# Nanobody substitutions against a DUF2185 domain-containing protein

Target, a DUF2185 domain-containing protein from *Arundinibacter roseus* (possibly one domain of it): MYVFTTRFVIENKSEVTFISHDEDGDWQFMSDDKSEEEDARIISLEEMIAHDSSILELADLPLGYQAERPDKFSKWTIFKSE

Starting binder, a nanobody of 118 residues: QVQLVESGGGLVQPGGSLRLSCAASGFTFDDYVMNWYRQVPGQGLEWVTSISVRGRLFYADSVKGRFTVSRDNPKSTVSLQMNSLKPEDTGVYYCMAEDVSNVDDEHWGQGTQVTVSS

Predicted starting complex, target first:
Amino acid sequence: MYVFTTRFVIENKSEVTFISHDEDGDWQFMSDDKSEEEDARIISLEEMIAHDSSILELADLPLGYQAERPDKFSKWTIFKSE
Amino acid sequence: QVQLVESGGGLVQPGGSLRLSCAASGFTFDDYVMNWYRQVPGQGLEWVTSISVRGRLFYADSVKGRFTVSRDNPKSTVSLQMNSLKPEDTGVYYCMAEDVSNVDDEHWGQGTQVTVSS
């Protein structure tokens, strides 16, 4: 299973602060870094967990929902995508 | 006292099967994501599989189709059925419980050895 993230997360070890479970079934894992299209990366779920195992906290995030947190020590806030 | 106790490890030939079990106590089991990790000789700790609070299943690509994770909430146990075992599956298998409501609340078992060898 492949997921979307950025070079900041997988190369620079930036904290994952935003997770989206898109309506089409895709998963996105983003940091607070300002990203451009060229920063996008596609990796396996296994590789993403190796970078940040805390994403497993959102294993139940429903389709069309998003989660965000200010830092890795904070609880996730879950909300529906627009 | 929070405890996670793995069992069911052993020596098995390639192509064989094992069923690991993890018995939990001291916390509200139903509210935790349950995880299996393994320590493979000469490598770091490797994620194997997870089962969410609502029963959603996730597998590492290397075990998908061969391993099946399940949970029994009334018995506070998580199980790992391992089929078609390979020598590269050799390692110490740990269960880990992760509370989605408290990010600092991880609990680890002490591990059970799985050896796949001729």
């Amino acid at each position: 299973m492949y997921v979307f993230t950025t070079r900041f997360v997988i190369e620079n070890k930036s904290e994952v602060t935003f997770i989206s479970h898109d309506e089409d079934g895709d998963w996105q894992f983003m940091s607070d870094d300002k990203s451009e299209e060229e920063d996008a990366r596609i990796i396996s779920l296994e590789e993403m967990i190796a970078h940040d195992s805390s994403i497993l906290e959102l294993a139940d995030l429903p389709l069309g929902y998003q989660a965000e947190r200010p830092d890795k020590f904070s609880k996730w806030t879950i909300f529906k995508s627009e | 006292q929070v405890q996670l106790v793995e069992s069911g490890g052993g020596l098995v030939q390639p192509g064989g099967s094992l069923r690991l079990s993890c018995a939990a106590s001291g916390f509200t089991f139903d509210d935790y994501v349950m995880n299996w990790y393994r320590q493979v000789p000469g490598q770091g700790l490797e994620w194997v599989t997870s089962i969410s609070v609502r029963g959603r299943l996730f597998y590492a690509d290397s075990v998908k189709g061969r391993f099946t994770v399940s949970r029994d909430n009334p018995k506070s146990t998580v199980s790992l059925q391992m089929n078609s075992l390979k020598p590269e599956d050799t390692g110490v298998y740990y269960c880990m419980a992760e509370d989605v409501s408290n990010v600092d609340d991880e609990h680890w078992g002490q591990g059970t050895q799985v050896t796949v060898s001729s």

The site includes the target's helical residues L45, E46, I49, L56 and E57 and its loop residues A59, D60 and L61, a mix of hydrophobic and acidic side chains. The nanobody meets it mainly through CDR2, CDR3 and nearby framework. Numbering is sequential along each chain and follows no antibody scheme.

Every structure and outcome here is computed, not measured in an experiment. Each variant is made from the best design so far and compared with it, and all substitutions are in the binder.

## S52N

Q: The binder's S52, in CDR2, lies against target A59 and hydrogen bonds to target D60. What happens with asparagine there?

A: The variant is predicted to bind far more weakly and is dropped. No reliable model of the complex emerges. Asparagine can also donate hydrogen bonds, but it may be too large to sit so close to the target's loop.

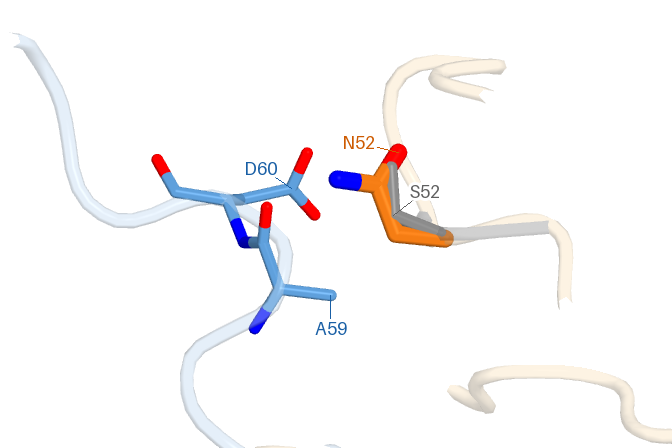
S52N laid onto the earlier design's pose near target A59 and D60, with the old side chain gray, the new one orange and target residues blue. Dashes in these pictures mark polar contacts in a single prediction; only those that persist from model to model count as bonds in the text.

## R56K

Q: In CDR2, R56 hydrogen bonds to the backbone of target A59 and L61 and rests on target D60. How does lysine compare?

A: It underperforms in silico, so arginine stays. The binding geometry becomes uncertain. Lysine keeps the positive charge, but its single amino group probably cannot bridge two backbone carbonyls as arginine's broad guanidinium group can.

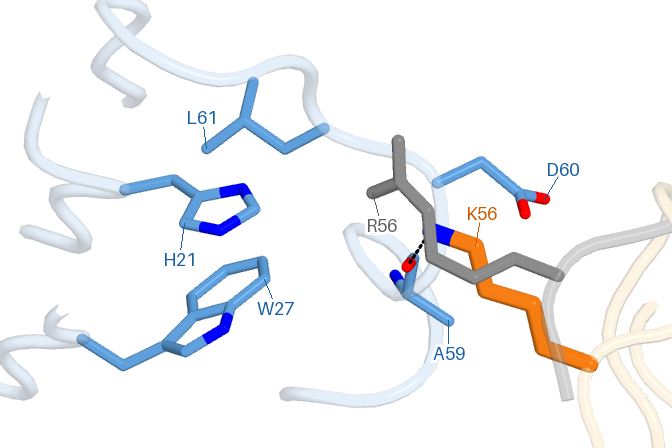
R56K with target H21, W27, A59, D60 and L61.

## S50Y

Q: S50, also in CDR2, only grazes target L56. What does tyrosine do here?

A: Predicted binding is much weaker, and the substitution is set aside. The model cannot place the binder with confidence. A likely explanation is that the ring needs more room than exists beside target L56.

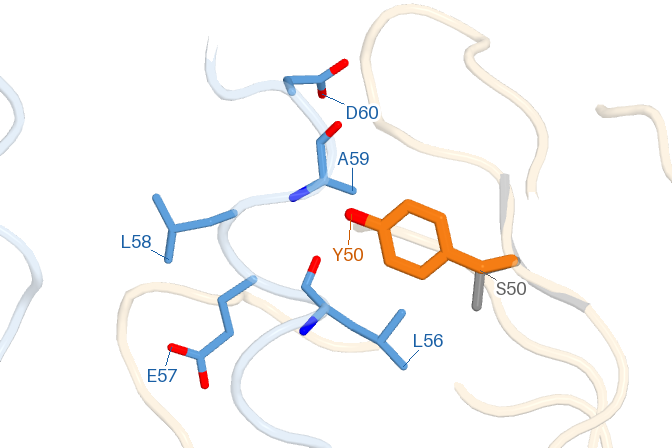
S50Y laid onto the earlier pose, with target L56 through D60.

## V100K

Q: V100, in CDR3, sits against target E57. What follows from replacing it with lysine?

A: The variant underperforms badly in silico and is not kept. A salt bridge to the glutamate is conceivable, but there is no dependable structure to show one. The compact valine may suit this contact or the shape of CDR3 better than a long, flexible side chain does.

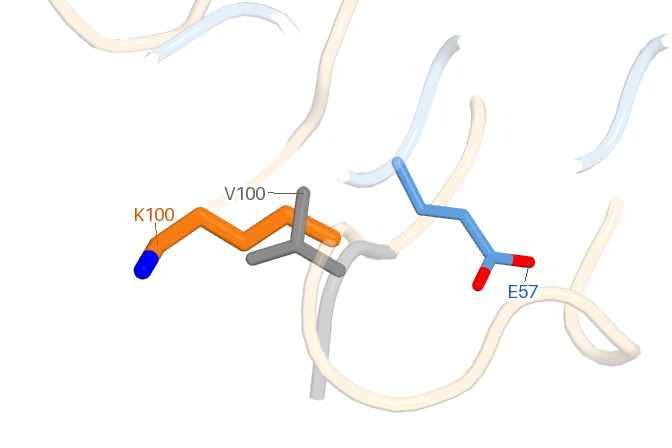
V100K laid onto the earlier pose, with target E57.

## S52R

Q: How does arginine fare in place of S52, the serine that touches target A59 and hydrogen bonds to target D60?

A: It is predicted to bind far more weakly, and serine remains. Again the complex is poorly defined. As with asparagine, crowding is the likely problem, and a charge opposite to that of target D60 does not make up for it.

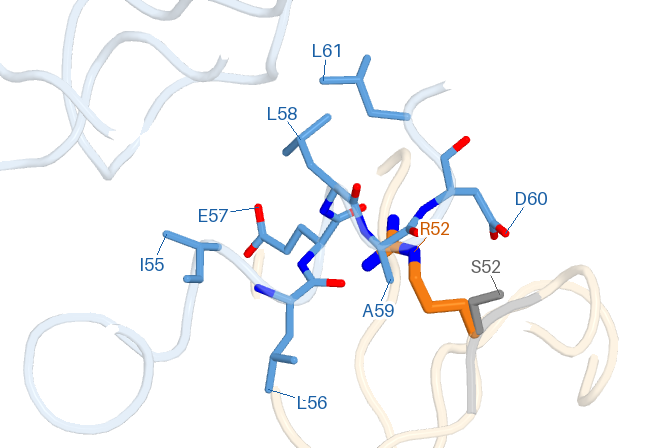
S52R laid onto the earlier pose, with target I55 through L61.

## F58Y

Q: The ring of F58, in CDR2, contacts target L45 and A59. What is the effect of adding a hydroxyl?

A: Tyrosine underperforms by a wide margin in silico and is discarded. No trustworthy binding arrangement is found. The surroundings are hydrophobic, so the hydroxyl may clash or be buried without a hydrogen-bond partner.

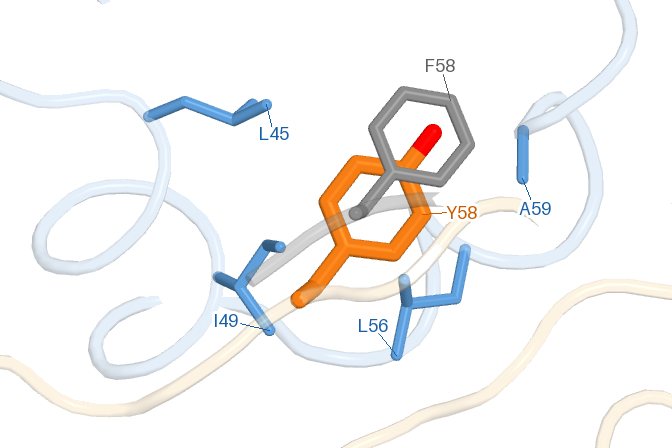
F58Y with target L45, I49, L56 and A59.

## S52G

Q: What happens when glycine removes the side chain of S52, which contacts target A59 and D60?

A: The variant is predicted to bind much more weakly, leaving the starting design in place. Its position on the target is uncertain. Crowding cannot be the cause this time. Glycine may leave a gap or make CDR2 too flexible.

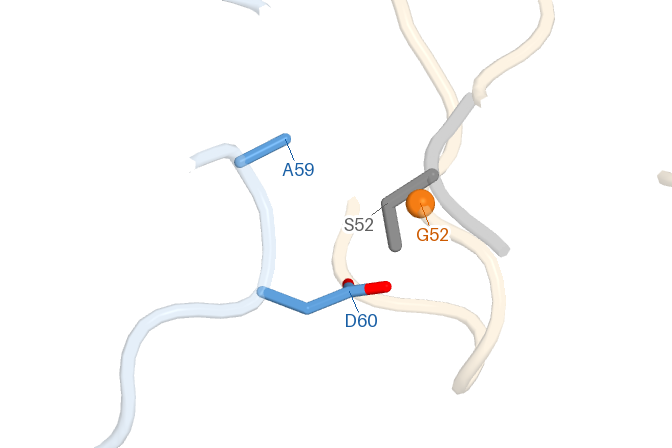
S52G with target A59 and D60.

## V33F

Q: V33, in CDR1, makes only marginal contact with target L56. How does phenylalanine do?

A: It falls far behind in silico and is not carried forward. The prediction does not settle on a credible complex. Hydrophobic chemistry suits a neighbouring leucine, but the rigid ring is probably too bulky for this space.

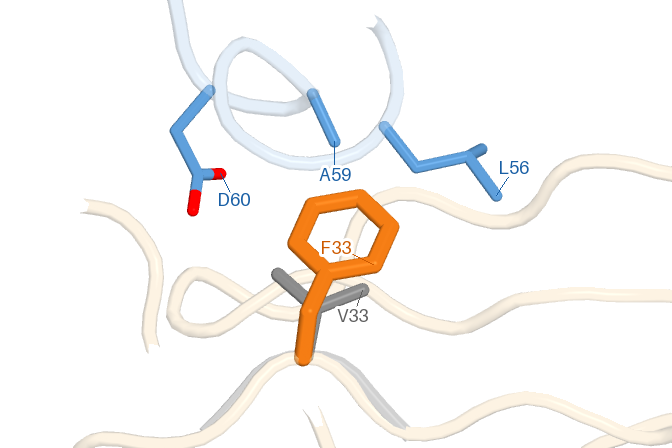
V33F laid onto the earlier pose, with target L56, A59 and D60.

## S50T

Q: What does threonine do in place of S50, at the edge of contact with target L56?

A: The variant is predicted to bind more tightly and becomes the best design so far. T50 now rests firmly against target L56. Its extra methyl group seems to fill a gap too small for tyrosine.

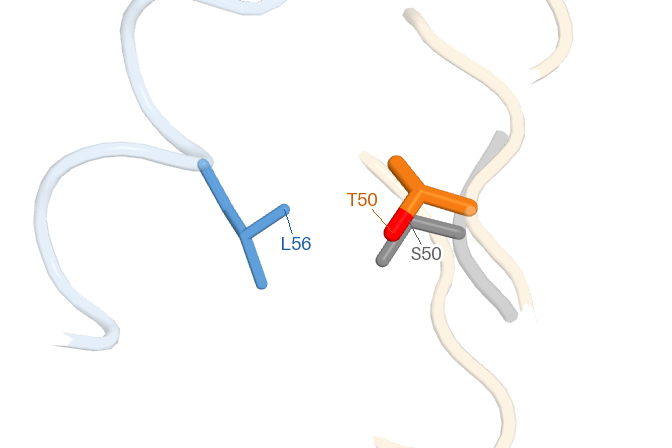
S50T with target L56.

## S52A

Q: With T50 in place, S52 still touches target A59 and hydrogen bonds to target D60. How does alanine compare?

A: It performs about equally in silico, and serine is retained. A52 loses the hydrogen bond but lies against both target residues, while the binder's F58 gains contact with target M1. Taken with the asparagine, arginine and glycine variants, this suggests that having a small side chain matters more than having the hydroxyl.

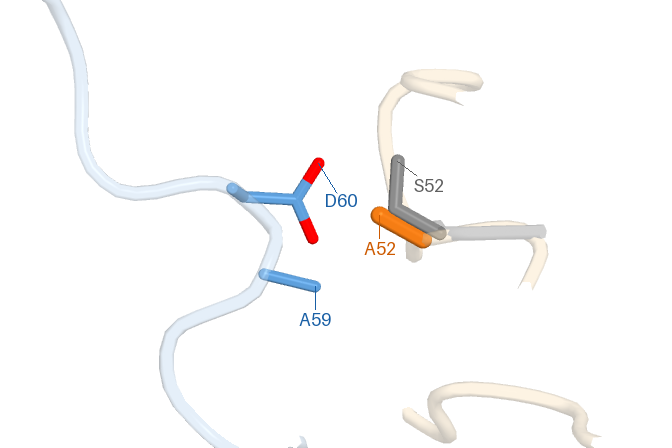
S52A with target A59 and D60.

## F58L

Q: F58 leans on target L45 and A59. What happens with leucine, which is hydrophobic but not aromatic?

A: Predicted binding is far weaker, so phenylalanine stays. The modelled complex is too uncertain to read contacts from. Leucine probably cannot cover the patch that the longer, flat ring spans.

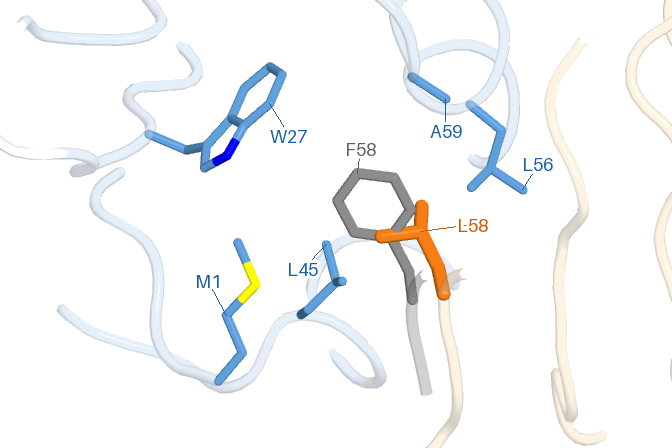
F58L with target M1, W27, L45, L56 and A59.

## V33L

Q: V33 scarcely reaches target L56. What is the result of leucine at this position?

A: It outperforms in silico, and L33 joins T50 in the best design so far. The leucine makes solid contact with target L56, although the binder's S52 no longer rests on target A59. Leucine likely supplies the reach that valine lacks without the bulk of phenylalanine.

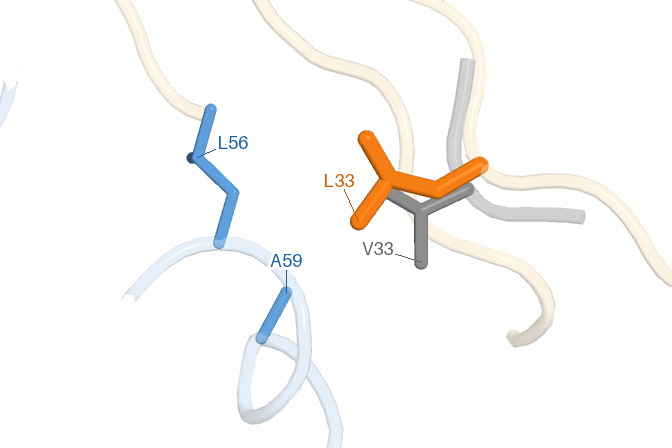
V33L with target L56 and A59.

## F58L with L33 present

Q: F58 still contacts target L45 and A59. How does leucine fare there now that the binder carries L33?

A: The variant is predicted to bind more weakly and is dropped, though the loss is smaller than before. L58 only brushes target L56 and A59 and misses target L45. The binder's W47 gains contact with target L56, while its R56 stops resting on target D60. These shifts support the idea that leucine underfills the ring's space.

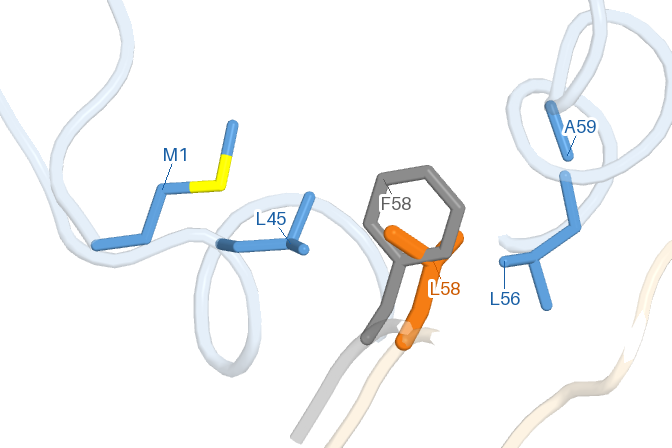
F58L with target M1, L45, L56 and A59.

## F58A+V103L

Q: F58 touches target L45 and A59, and V103, in CDR3, touches target E57. What happens when they become alanine and leucine, respectively?

A: The pair underperforms heavily in silico, and neither substitution is kept. No convincing complex is predicted. Losing the ring is a plausible cause, given the other results at position 58, but the two effects cannot be separated.

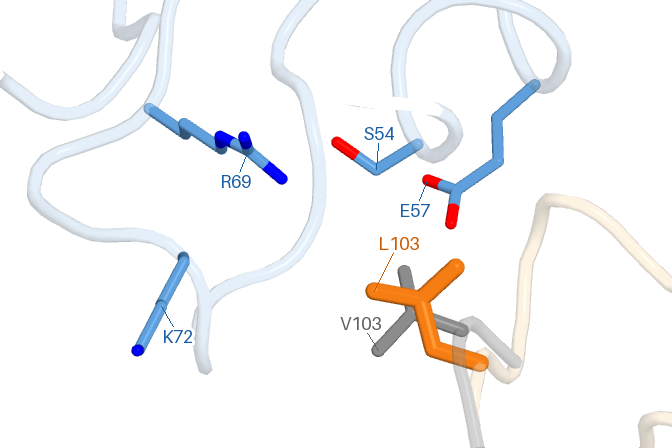
V103L laid onto the earlier pose, with target S54, E57, R69 and K72.

## R54Q+V103P

Q: R54, in CDR2, lies against target D60 and forms a backbone hydrogen bond with it, while V103 contacts target E57. How do glutamine and proline do together?

A: The variant is predicted to bind more tightly and is now the best design so far. Q54 and P103 keep the same contacts, so these do not explain the gain. A backbone hydrogen bond needs no arginine, and proline may stiffen CDR3, but neither substitution can be credited alone.

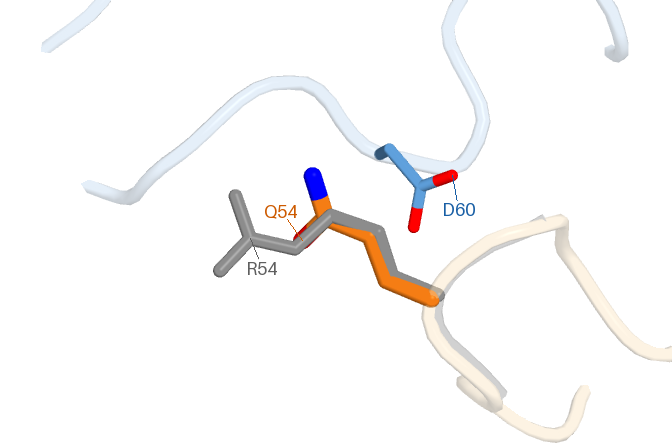
R54Q with target D60.

## L33T

Q: The binder's L33 rests on target L56. What does threonine do in its place?

A: It underperforms in silico, so leucine stays. T33 has no consistent contact with the target. It is as short as the original valine and more polar, which probably leaves it unable to reach and cover target L56.

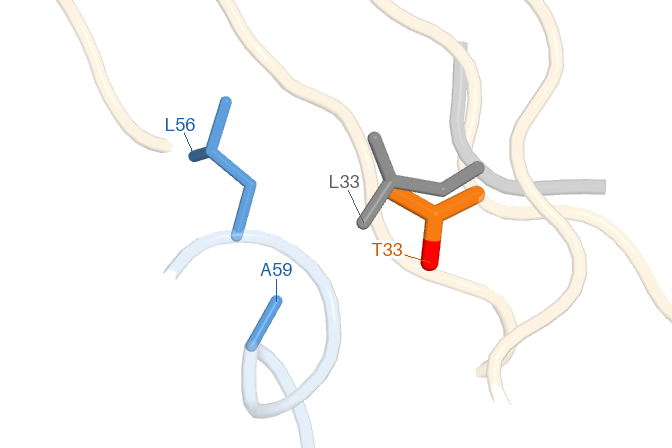
L33T with target L56 and A59.

## The final design

The best design overall carries V33L+S50T+R54Q+V103P: QVQLVESGGGLVQPGGSLRLSCAASGFTFDDYLMNWYRQVPGQGLEWVTTISVQGRLFYADSVKGRFTVSRDNPKSTVSLQMNSLKPEDTGVYYCMAEDVSNPDDEHWGQGTQVTVSS

It is predicted to bind far more tightly than the starting design, with moderate confidence in the modelled interface. Compared with the start, it also has contacts from the binder's F58 and D61 to target M1, and a backbone hydrogen bond between the binder's S101 and target K75.

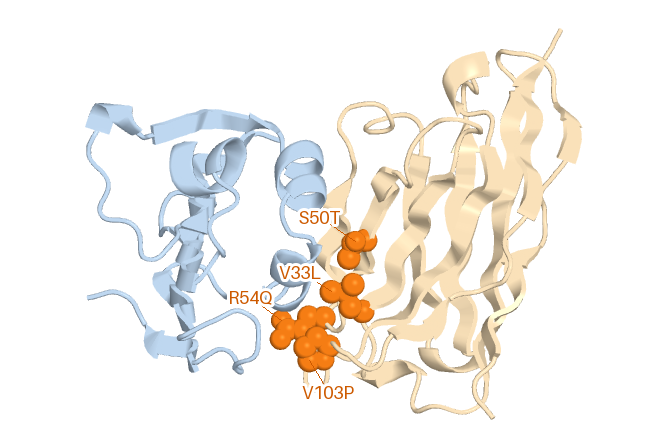
The whole final complex, with the target pale blue, the binder pale orange and side chains that differ from the start as orange spheres.

## What this target wants from a binder

The predictions favor closely fitted hydrophobic contact around target L56, from leucine at binder position 33 and threonine at 50. Aromatic rings are disfavored at both, as is threonine at 33. At binder position 58, facing target L45 and A59, phenylalanine is preferred over both tyrosine and leucine.

Along the target's A59 to L61 loop, the predictions favor arginine over lysine at binder position 56, probably for its hydrogen bonds to the backbone. Position 52 needs a small side chain, serine or alanine, with glycine, asparagine and arginine best avoided. The binder's V53 and Q54 hold target D60 through backbone hydrogen bonds, and Q54 is supported only as a pair with P103.

The binder's W47 covers target L45, E46 and I49, and its V100 and P103 lie against target E57. Two acidic binder residues remain near like charges, D61 by target E46 and E98 by target E57, and neither is varied here. Despite the acidic surface, adding positive charge at binder position 52 or 100 is strongly disfavored. Overall, the predictions favor side chains that fit the available space over those that merely carry the opposite charge.